The starting design was a nanobody (VHH) of 118 residues, modelled against a DUF982 domain-containing protein from the Rhizobium/Agrobacterium group. Every structure and every verdict on binding here came from computation, with no experimental measurement behind it. Residues are numbered sequentially along each chain, without an antibody numbering scheme.

Target sequence: MERDNLHIFSPVIISLGDANPDRTISSVEEAAEELLTEWPIDDGDRYYEAVKACLDCITSNADPDFARTAFVQAAEEAGMSIKGDIFRHL

Starting nanobody sequence: QVQLVESGGGLVQPGGSLRLSCVASGFTGSYLTANWFRQAPGKEREFVAGVLVEANILYYADSVKGRFTVSRDDAKNTVYLQMNSLKPEDTGVYYCKRLLYGSSPALWGQGTQVTVSS

Co-folded model of the target and the binder:
Amino acid sequence: MERDNLHIFSPVIISLGDANPDRTISSVEEAAEELLTEWPIDDGDRYYEAVKACLDCITSNADPDFARTAFVQAAEEAGMSIKGDIFRHL
Amino acid sequence: QVQLVESGGGLVQPGGSLRLSCVASGFTGSYLTANWFRQAPGKEREFVAGVLVEANILYYADSVKGRFTVSRDDAKNTVYLQMNSLKPEDTGVYYCKRLLYGSSPALWGQGTQVTVSS
């Protein structure tokens, strides 16, 4: 990776199943890449919200934690397992 | 009603180039993402390239980095995929996908066939 990640948040570990290694996501830019490239669904309200939250953070310097929360919700919507620093009721 | 129409596919020799186009018809609004996916016979559909539009951040699958380039012409409501140094494993049906502002689910085109064969 040639560029520094600009919008860091507390890491989230997602599991896509036994056939794929776990993915550690620690920035808004990495979350956006995951949503655009490796995401198993494209018709969820949480998926839409996560893409938009990532875009808002990148373009308008919104708090990275909003994007993190939206990303976690999109991962749960898609049926992924969440590992690591999980803040389900925060 | 909005439709995405891919074009530019065809038969090409290994090492050749093609440029795919994805035109949105019946639509003049903004979109969040534009992506290209492909599906080879007997395989699952896979991500090829995409853009987070307003941020202008581009993403490429490892298998196409350095060979494929995404670009846009917003005046024509068109997203392009320039494919260079084509290989037989690039063979498949190429689909464009867009996520529109205020709308879910994402829209998919019907696909355009790319065949790389000697």
């Amino acid at each position: 990776m040639e560029r520094d990640n600009l919008h860091i948040f507390s890491p989230v570990i997602i599991s896509l199943g036994d056939a794929n290694p776990d993915r550690t996501i620690s920035s808004v830019e990495e979350a956006a890449e995951e949503l655009l490239t490796e995401w198993p669904i494209d018709d969820g309200d949480r998926y839409y919200e996560a893409v938009k939250a990532c875009l808002d953070c990148i373009t308008s310097n919104a708090d990275p934690d909003f994007a993190r929360t939206a990303f976690v919700q999109a991962a749960e919507e898609a049926g992924m397992s969440i590992k690591g620093d999980i803040f389900r009721h925060l | 009603q909005v439709q995405l129409v891919e074009s530019g596919g065809g038969l090409v020799q290994p090492g050749g180039s093609l440029r795919l186009s994805c035109v949105a018809s019946g639509f003049t609004g903004s979109y969040l993402t534009a992506n290209w996916f492909r599906q080879a016979p007997g395989k699952e559909r896979e991500f090829v390239a995409g853009v987070l539009v307003e941020a202008n951040i581009l993403y490429y699958a490892d298998s196409v980095k350095g060979r494929f380039t995404v670009s846009r012409d917003d005046a024509k409501n068109t997203v392009y995929l320039q494919m260079n140094s084509l290989k037989p494993e690039d063979t498949g049906v190429y689909y464009c996908k867009r996520l529109l502002y205020g709308s879910s689910p994402a829209l998919w085109g019907q696909g355009t066939q790319v065949t790389v064969s000697s």

The nanobody sat across a largely helical face of the target. In CDR1, its L32 lay against target Y48 and V51, and its T33 against target L36. In CDR2, L52 and E54 met target L55, I57 met target I58, and Y59 covered target E33, L36 and T37. The binder's framework residue F47 also rested on target L36 and T37.

In CDR3, L99 lay against target Y47, Y48 and V51, and the backbone of G102 hydrogen-bonded to target Y48. The binder also reached an acidic target loop, where its P105 touched D43. The neighbouring D42 formed a salt bridge with binder K97 and hydrogen bonds with binder W108 and, backbone to backbone, A106.

The first candidate combined S30D and N35M in CDR1, and it scored above the starting design. Binder position 30 had no stable contact with the target as either serine or aspartate. At position 35, the asparagine had only grazed target L36, whereas methionine settled against it. Elsewhere, binder L32 reached target K52, R45 gained a salt bridge to target D42 and K97 a hydrogen bond to its backbone, while A106 let go of that residue. A longer, nonpolar side chain beside a leucine is a plausible source of the gain, although neither mutation was tested alone. Both were carried forward.

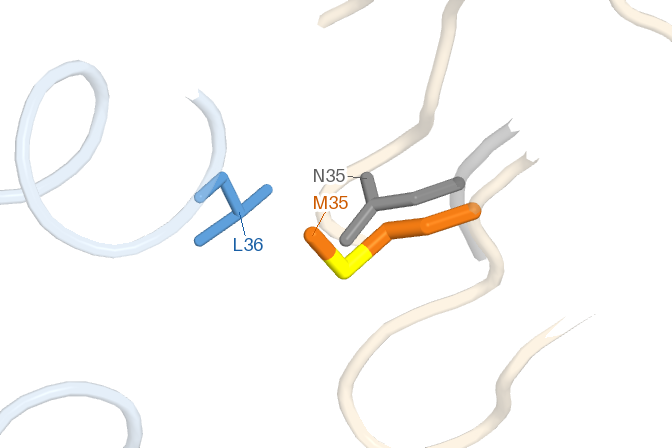
The N35M mutation beside target L36, with the old side chain in gray, the new one in orange and the target in blue. The close-ups each come from a single predicted structure, whose polar contacts are dashed; some don't hold up in repeat predictions, and the text doesn't count them.

A55G in CDR2 and Y101F in CDR3 came next, and together they were predicted to weaken binding greatly. The binder's alanine had brushed target L55, I58 and T59, and glycine kept only the faint touch on T59. Binder residue 101 lay against target K52 with or without its hydroxyl. The new links from binder R45 and K97 to target D42 disappeared, as did the contact between binder Y59 and target T37. Glycine may have loosened CDR2, but the two effects could not be separated, and the pair was dropped.

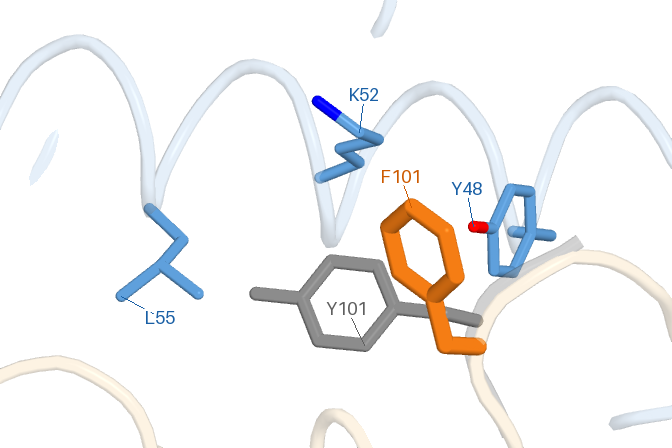
The Y101F mutation, shown with target Y48, K52 and L55.

With L52W alone, in CDR2, the candidate scored far below the best design so far. Leucine had touched only target L55, while tryptophan spread over target A32, L36, C54, L55 and I58. Around it, binder F47 lost target L36, I57 lost target I58 and R45 lost its salt bridge, although A106 returned to target D42. The large ring probably made room for itself at the expense of its neighbours, so a wider footprint did not mean a better fit.

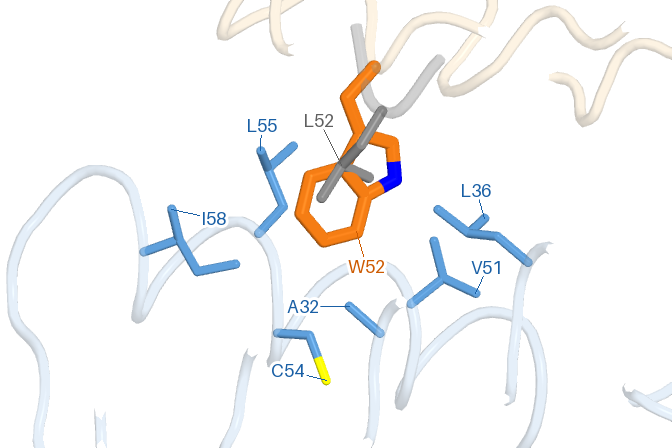
The L52W mutation among target A32, L36, V51, C54, L55 and I58.

E54D, also in CDR2, left predicted binding about the same. Aspartate kept the charge of glutamate and, though shorter by a methylene group, still lay against target L55. The extra length seemed to matter little, and the best design so far retained E54.

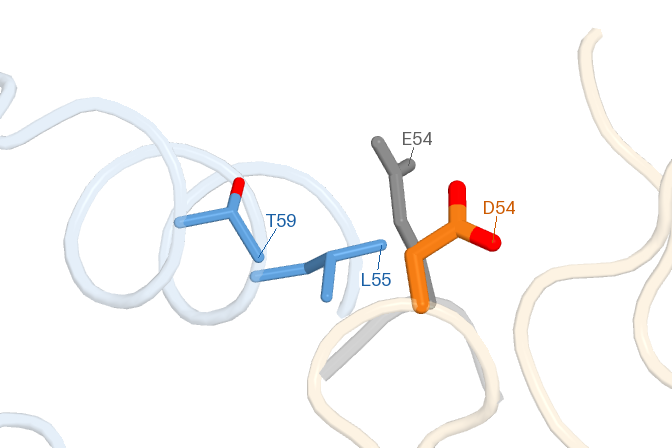
The E54D mutation near target L55 and T59.

The following candidate carried M35R in CDR1, and its predicted effect was positive. Methionine had simply rested against target L36. Arginine kept that contact and added a hydrogen bond to the L36 backbone, another to target Y47 and a salt bridge with target D42. Binder K97 traded its bond to the D42 backbone for a salt bridge, while R45 lost its own salt bridge and P105 drew back from target D43.

Arginine appeared to suit this spot because it offers both kinds of chemistry found there: an aliphatic stem for the leucine, and a charged, hydrogen-donating tip for the nearby oxygens. With no other mutation in the candidate, the gain belonged to R35, which joined the best design so far.

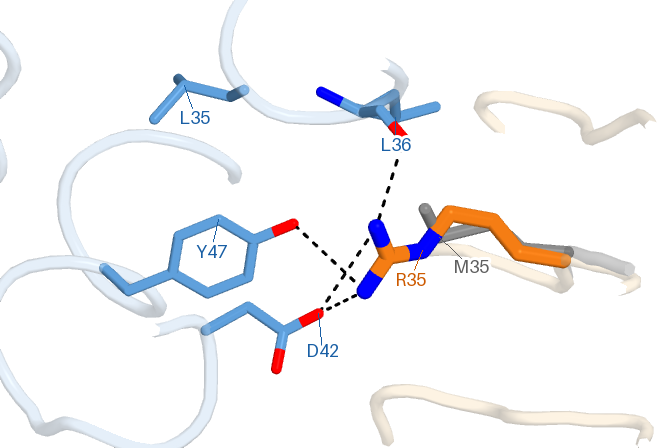
The M35R mutation, with target L35, L36, D42 and Y47.

L52P was predicted to impair binding severely. Proline still touched target L55, as leucine had, but binder E54 lost its contact with that residue. New contacts from binder R35 to target D42 and from Y101 to target Y48 did not compensate. Proline restricts the backbone and lacks an amide hydrogen, so it may have distorted CDR2. Like the tryptophan result, this suggested that the local structure was well matched to leucine.

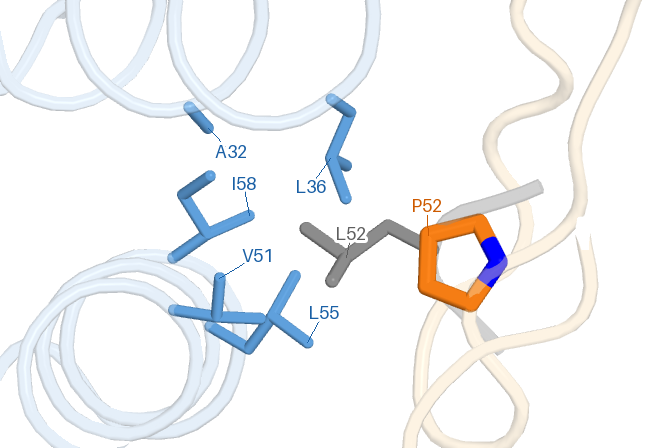
The L52P mutation, with target A32, L36, V51, L55 and I58.

P105S in CDR3 scored about level with the best design so far. By this stage the proline only skimmed target D43, and serine made no lasting contact at all. The position apparently contributed little, and proline stayed.

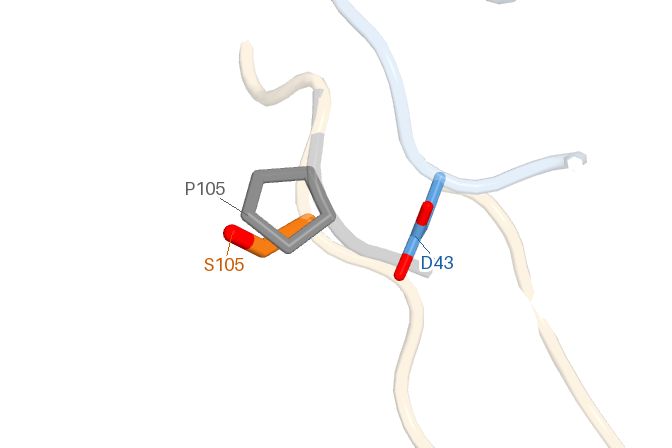
The P105S mutation near target D43.

A candidate pairing R35N with Y101F was much less likely to bind, by the model. Asparagine gave up the arginine's salt bridge to target D42 and its hydrogen bonds to target L36 and Y47, leaving a marginal touch on L36. Binder F101 met target K52 just as tyrosine had. Binder K97 and A106 gained contacts with D42, including a backbone hydrogen bond from A106, without rescuing the design. The lost arginine was the most visible explanation, but Y101F had now appeared in two poor candidates and could not be cleared.

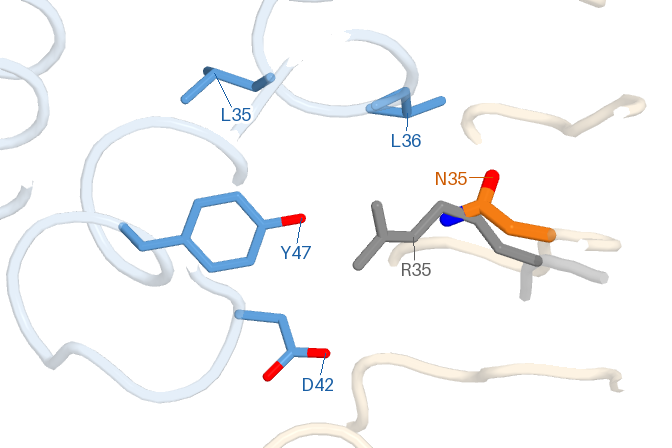
The R35N mutation, shown with target L35, L36, D42 and Y47.

For L52I in CDR2 together with S103L in CDR3, the predicted effect was negative. Isoleucine kept the contact with target L55 and added target L36, and the new leucine at 103 lay against target Y48, which serine had hardly reached. However, binder L99 lost target V51. Branching closer to the backbone at 52, or added bulk at 103, may have shifted the fit, though the contacts did not show which. Neither mutation was kept.

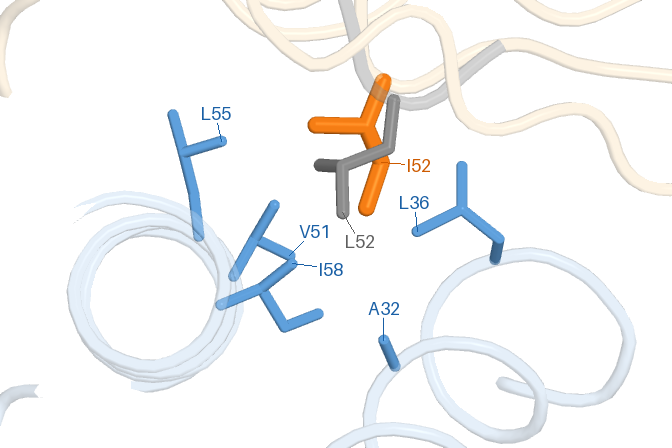
The L52I mutation among target A32, L36, V51, L55 and I58.

R35P, combined with L100F in CDR3, scored far below the best design so far. Proline still touched target L36 but could supply none of the arginine's polar bonds. Binder residue 100 stayed at the fringe of target Y48 whether it was leucine or phenylalanine. The surroundings also rearranged: binder L32 reached target L55, A55 reached target I58 and Y59 hydrogen-bonded to the backbone of target E29, while E54 lost target L55 and Y59 lost target T37. The missing polar bonds, perhaps compounded by a proline in a β-strand, were the likelier cause.

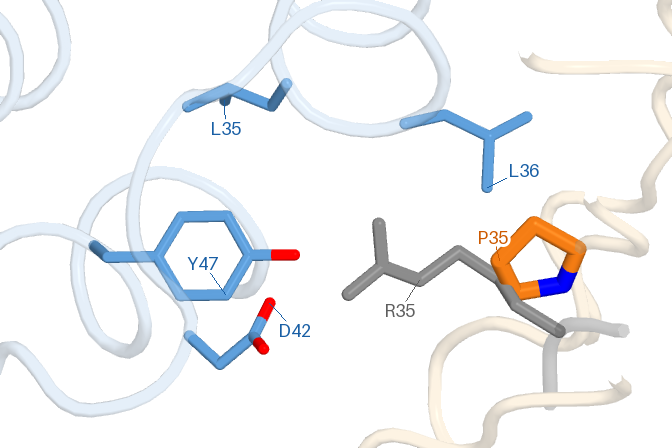
The R35P mutation, with target L35, L36, D42 and Y47.

R35E and L52Q together were predicted to weaken binding sharply. The model could not place this candidate on the target with confidence, so no new contacts could be read from it. In the earlier pose, glutamate would bring a negative charge toward target D42, where arginine had formed a salt bridge, and glutamine would put a polar amide in place of the leucine beside target L55. Either could be unfavorable, but both explanations remained conjecture.

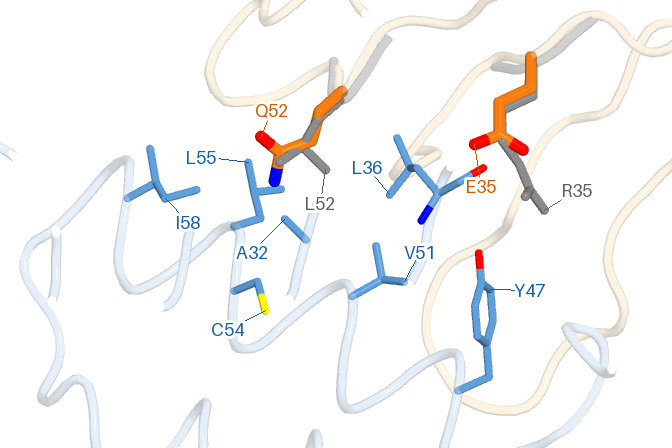
The R35E and L52Q variant laid onto the earlier design's pose, with target residues including L36, Y47, V51 and L55.

The next candidate, with Y31F in CDR1 and L99R in CDR3, was predicted to improve binding. Neither aromatic residue at binder position 31 held a steady contact with the target. At 99, arginine preserved the leucine's contacts with target Y47 and Y48, gave up target V51 and added a hydrogen bond to the backbone of target D42. Binder Y59 also gained target A32, and Y101 gained target L55. As at position 35, arginine could lie along nonpolar surface while delivering a hydrogen-bond donor to the acidic loop. That made L99R the more probable contributor, though it was never isolated, and both mutations entered the best design so far.

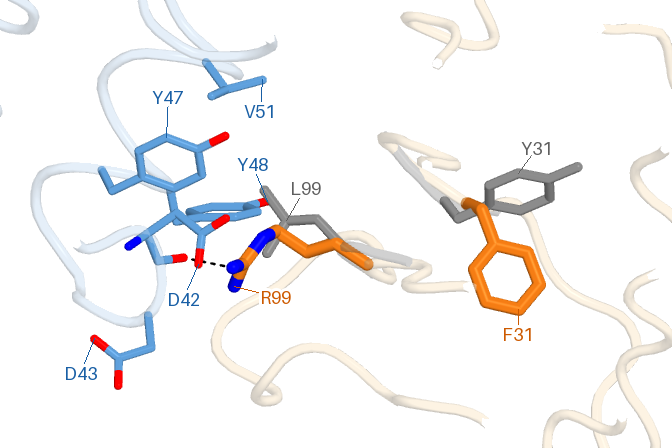
The L99R and Y31F candidate, shown with target D42, D43, Y47, Y48 and V51.

R35N was then paired with L100S, and the predicted effect was strongly negative. Asparagine again barely reached target L36 and made none of the arginine's bonds to target L36, D42 or Y47. Serine at binder position 100 only grazed target Y48, as leucine had, but neighbouring R99 lost its contact with that tyrosine. The arginine at 99 did not seem able to stand in for the one at 35, although L100S may have added to the loss.

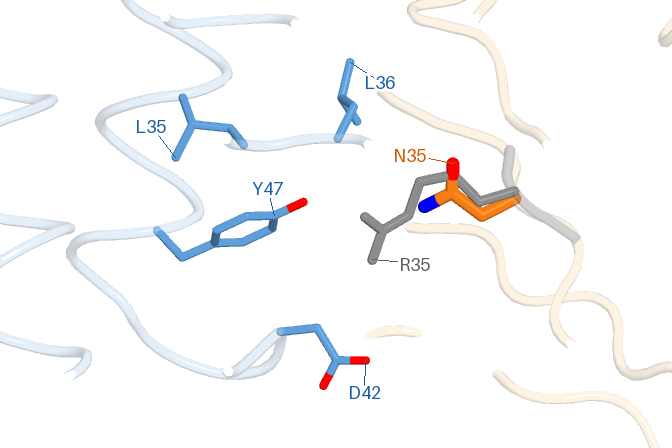
The R35N mutation near target L35, L36, D42 and Y47.

The single CDR2 mutation V51W made the nanobody less likely to bind, by the model. Both valine and tryptophan had only a glancing contact with target L36. Binder R99 gained a hydrogen bond to the backbone of target G44, and Y59 lost target A32. These changes did not clearly explain the result; the bulky ring may have disturbed the nanobody's own packing beneath CDR2. Valine was retained.

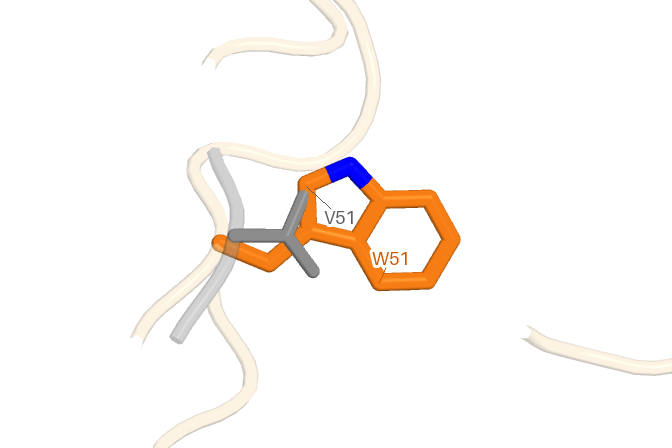
The V51W mutation, with no target residue close enough to be drawn.

R35N with L100D was predicted to impair binding heavily. This time the asparagine had no consistent target contact, so everything the arginine had provided was gone. Aspartate at binder position 100 remained at the edge of target Y48, and R99 again lost that residue. Every candidate that removed R35 had fared far worse, whatever the accompanying mutation, which pointed to the arginine without proving the partners harmless.

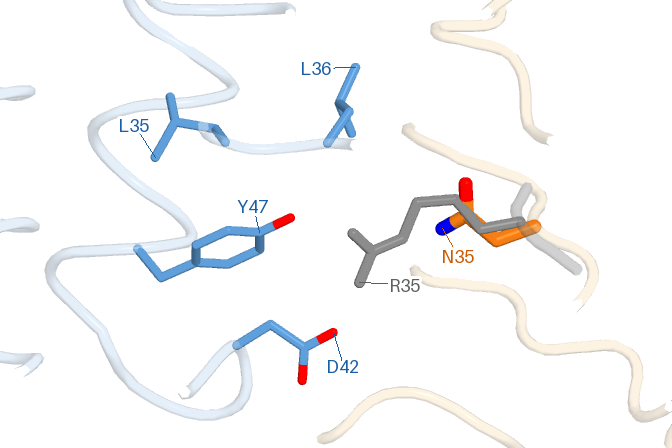
The R35N mutation, drawn with target L35, L36, D42 and Y47.

A55H, alone in CDR2, scored far below the best design so far. Alanine had sat lightly near target L55, I58 and T59, whereas histidine pressed against T59 only. Binder L52 gained target L36, but Y101 lost target L55. Histidine may have been too large for this position, and the earlier candidate with glycine had also done badly, though with a second mutation. Alanine stayed.

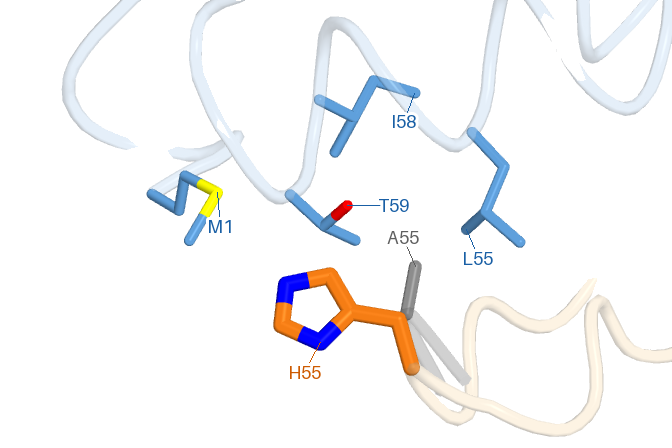
The A55H mutation, with target M1, L55, I58 and T59.

The best design overall was therefore the one reached with Y31F and L99R. It differed from the start by S30D, Y31F, N35R and L99R, was predicted to bind far more strongly, and had a confidently modelled interface.

Final nanobody sequence: QVQLVESGGGLVQPGGSLRLSCVASGFTGDFLTARWFRQAPGKEREFVAGVLVEANILYYADSVKGRFTVSRDDAKNTVYLQMNSLKPEDTGVYYCKRRLYGSSPALWGQGTQVTVSS

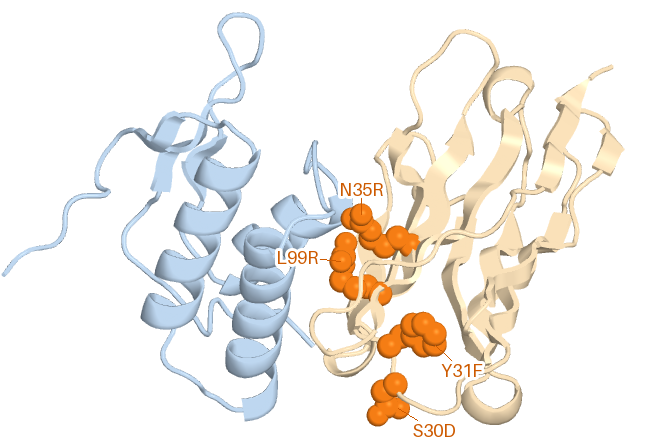
The whole final complex, with the target in pale blue, the binder in pale orange and the side chains that differ from the start as orange spheres.

Against this target, the predictions favored long, positively charged side chains aimed at the D42 loop, supported by close-fitting nonpolar contacts along the helices. The clearest preference was for arginine at binder position 35, linking target L36, Y47 and D42. Binder K97 supplied a further salt bridge to D42, and arginine at 99, favored as part of a pair, joined the D42 backbone to target Y47 and Y48. On the helices, the preferred design kept binder L32 against target Y48 and V51, T33, F47 and Y59 around target L36, L52 against target L55, and I57 against target I58. Its Y101 covered target K52 and L55, and its G102 backbone bonded to target Y48.

The predictions argued against short or acidic replacements for binder R35, proline at 35 or 52, and bulky rings at 51, 52 or 55, where the original valine, leucine and alanine were never bettered. Binder positions 54 and 105 tolerated the small changes tried, while the roles of D30 and F31, which made no steady target contact, remained unresolved. Extra contact alone was a poor guide, and the model preferred side chains that matched the target's chemistry while preserving the fit of the neighbouring CDR residues.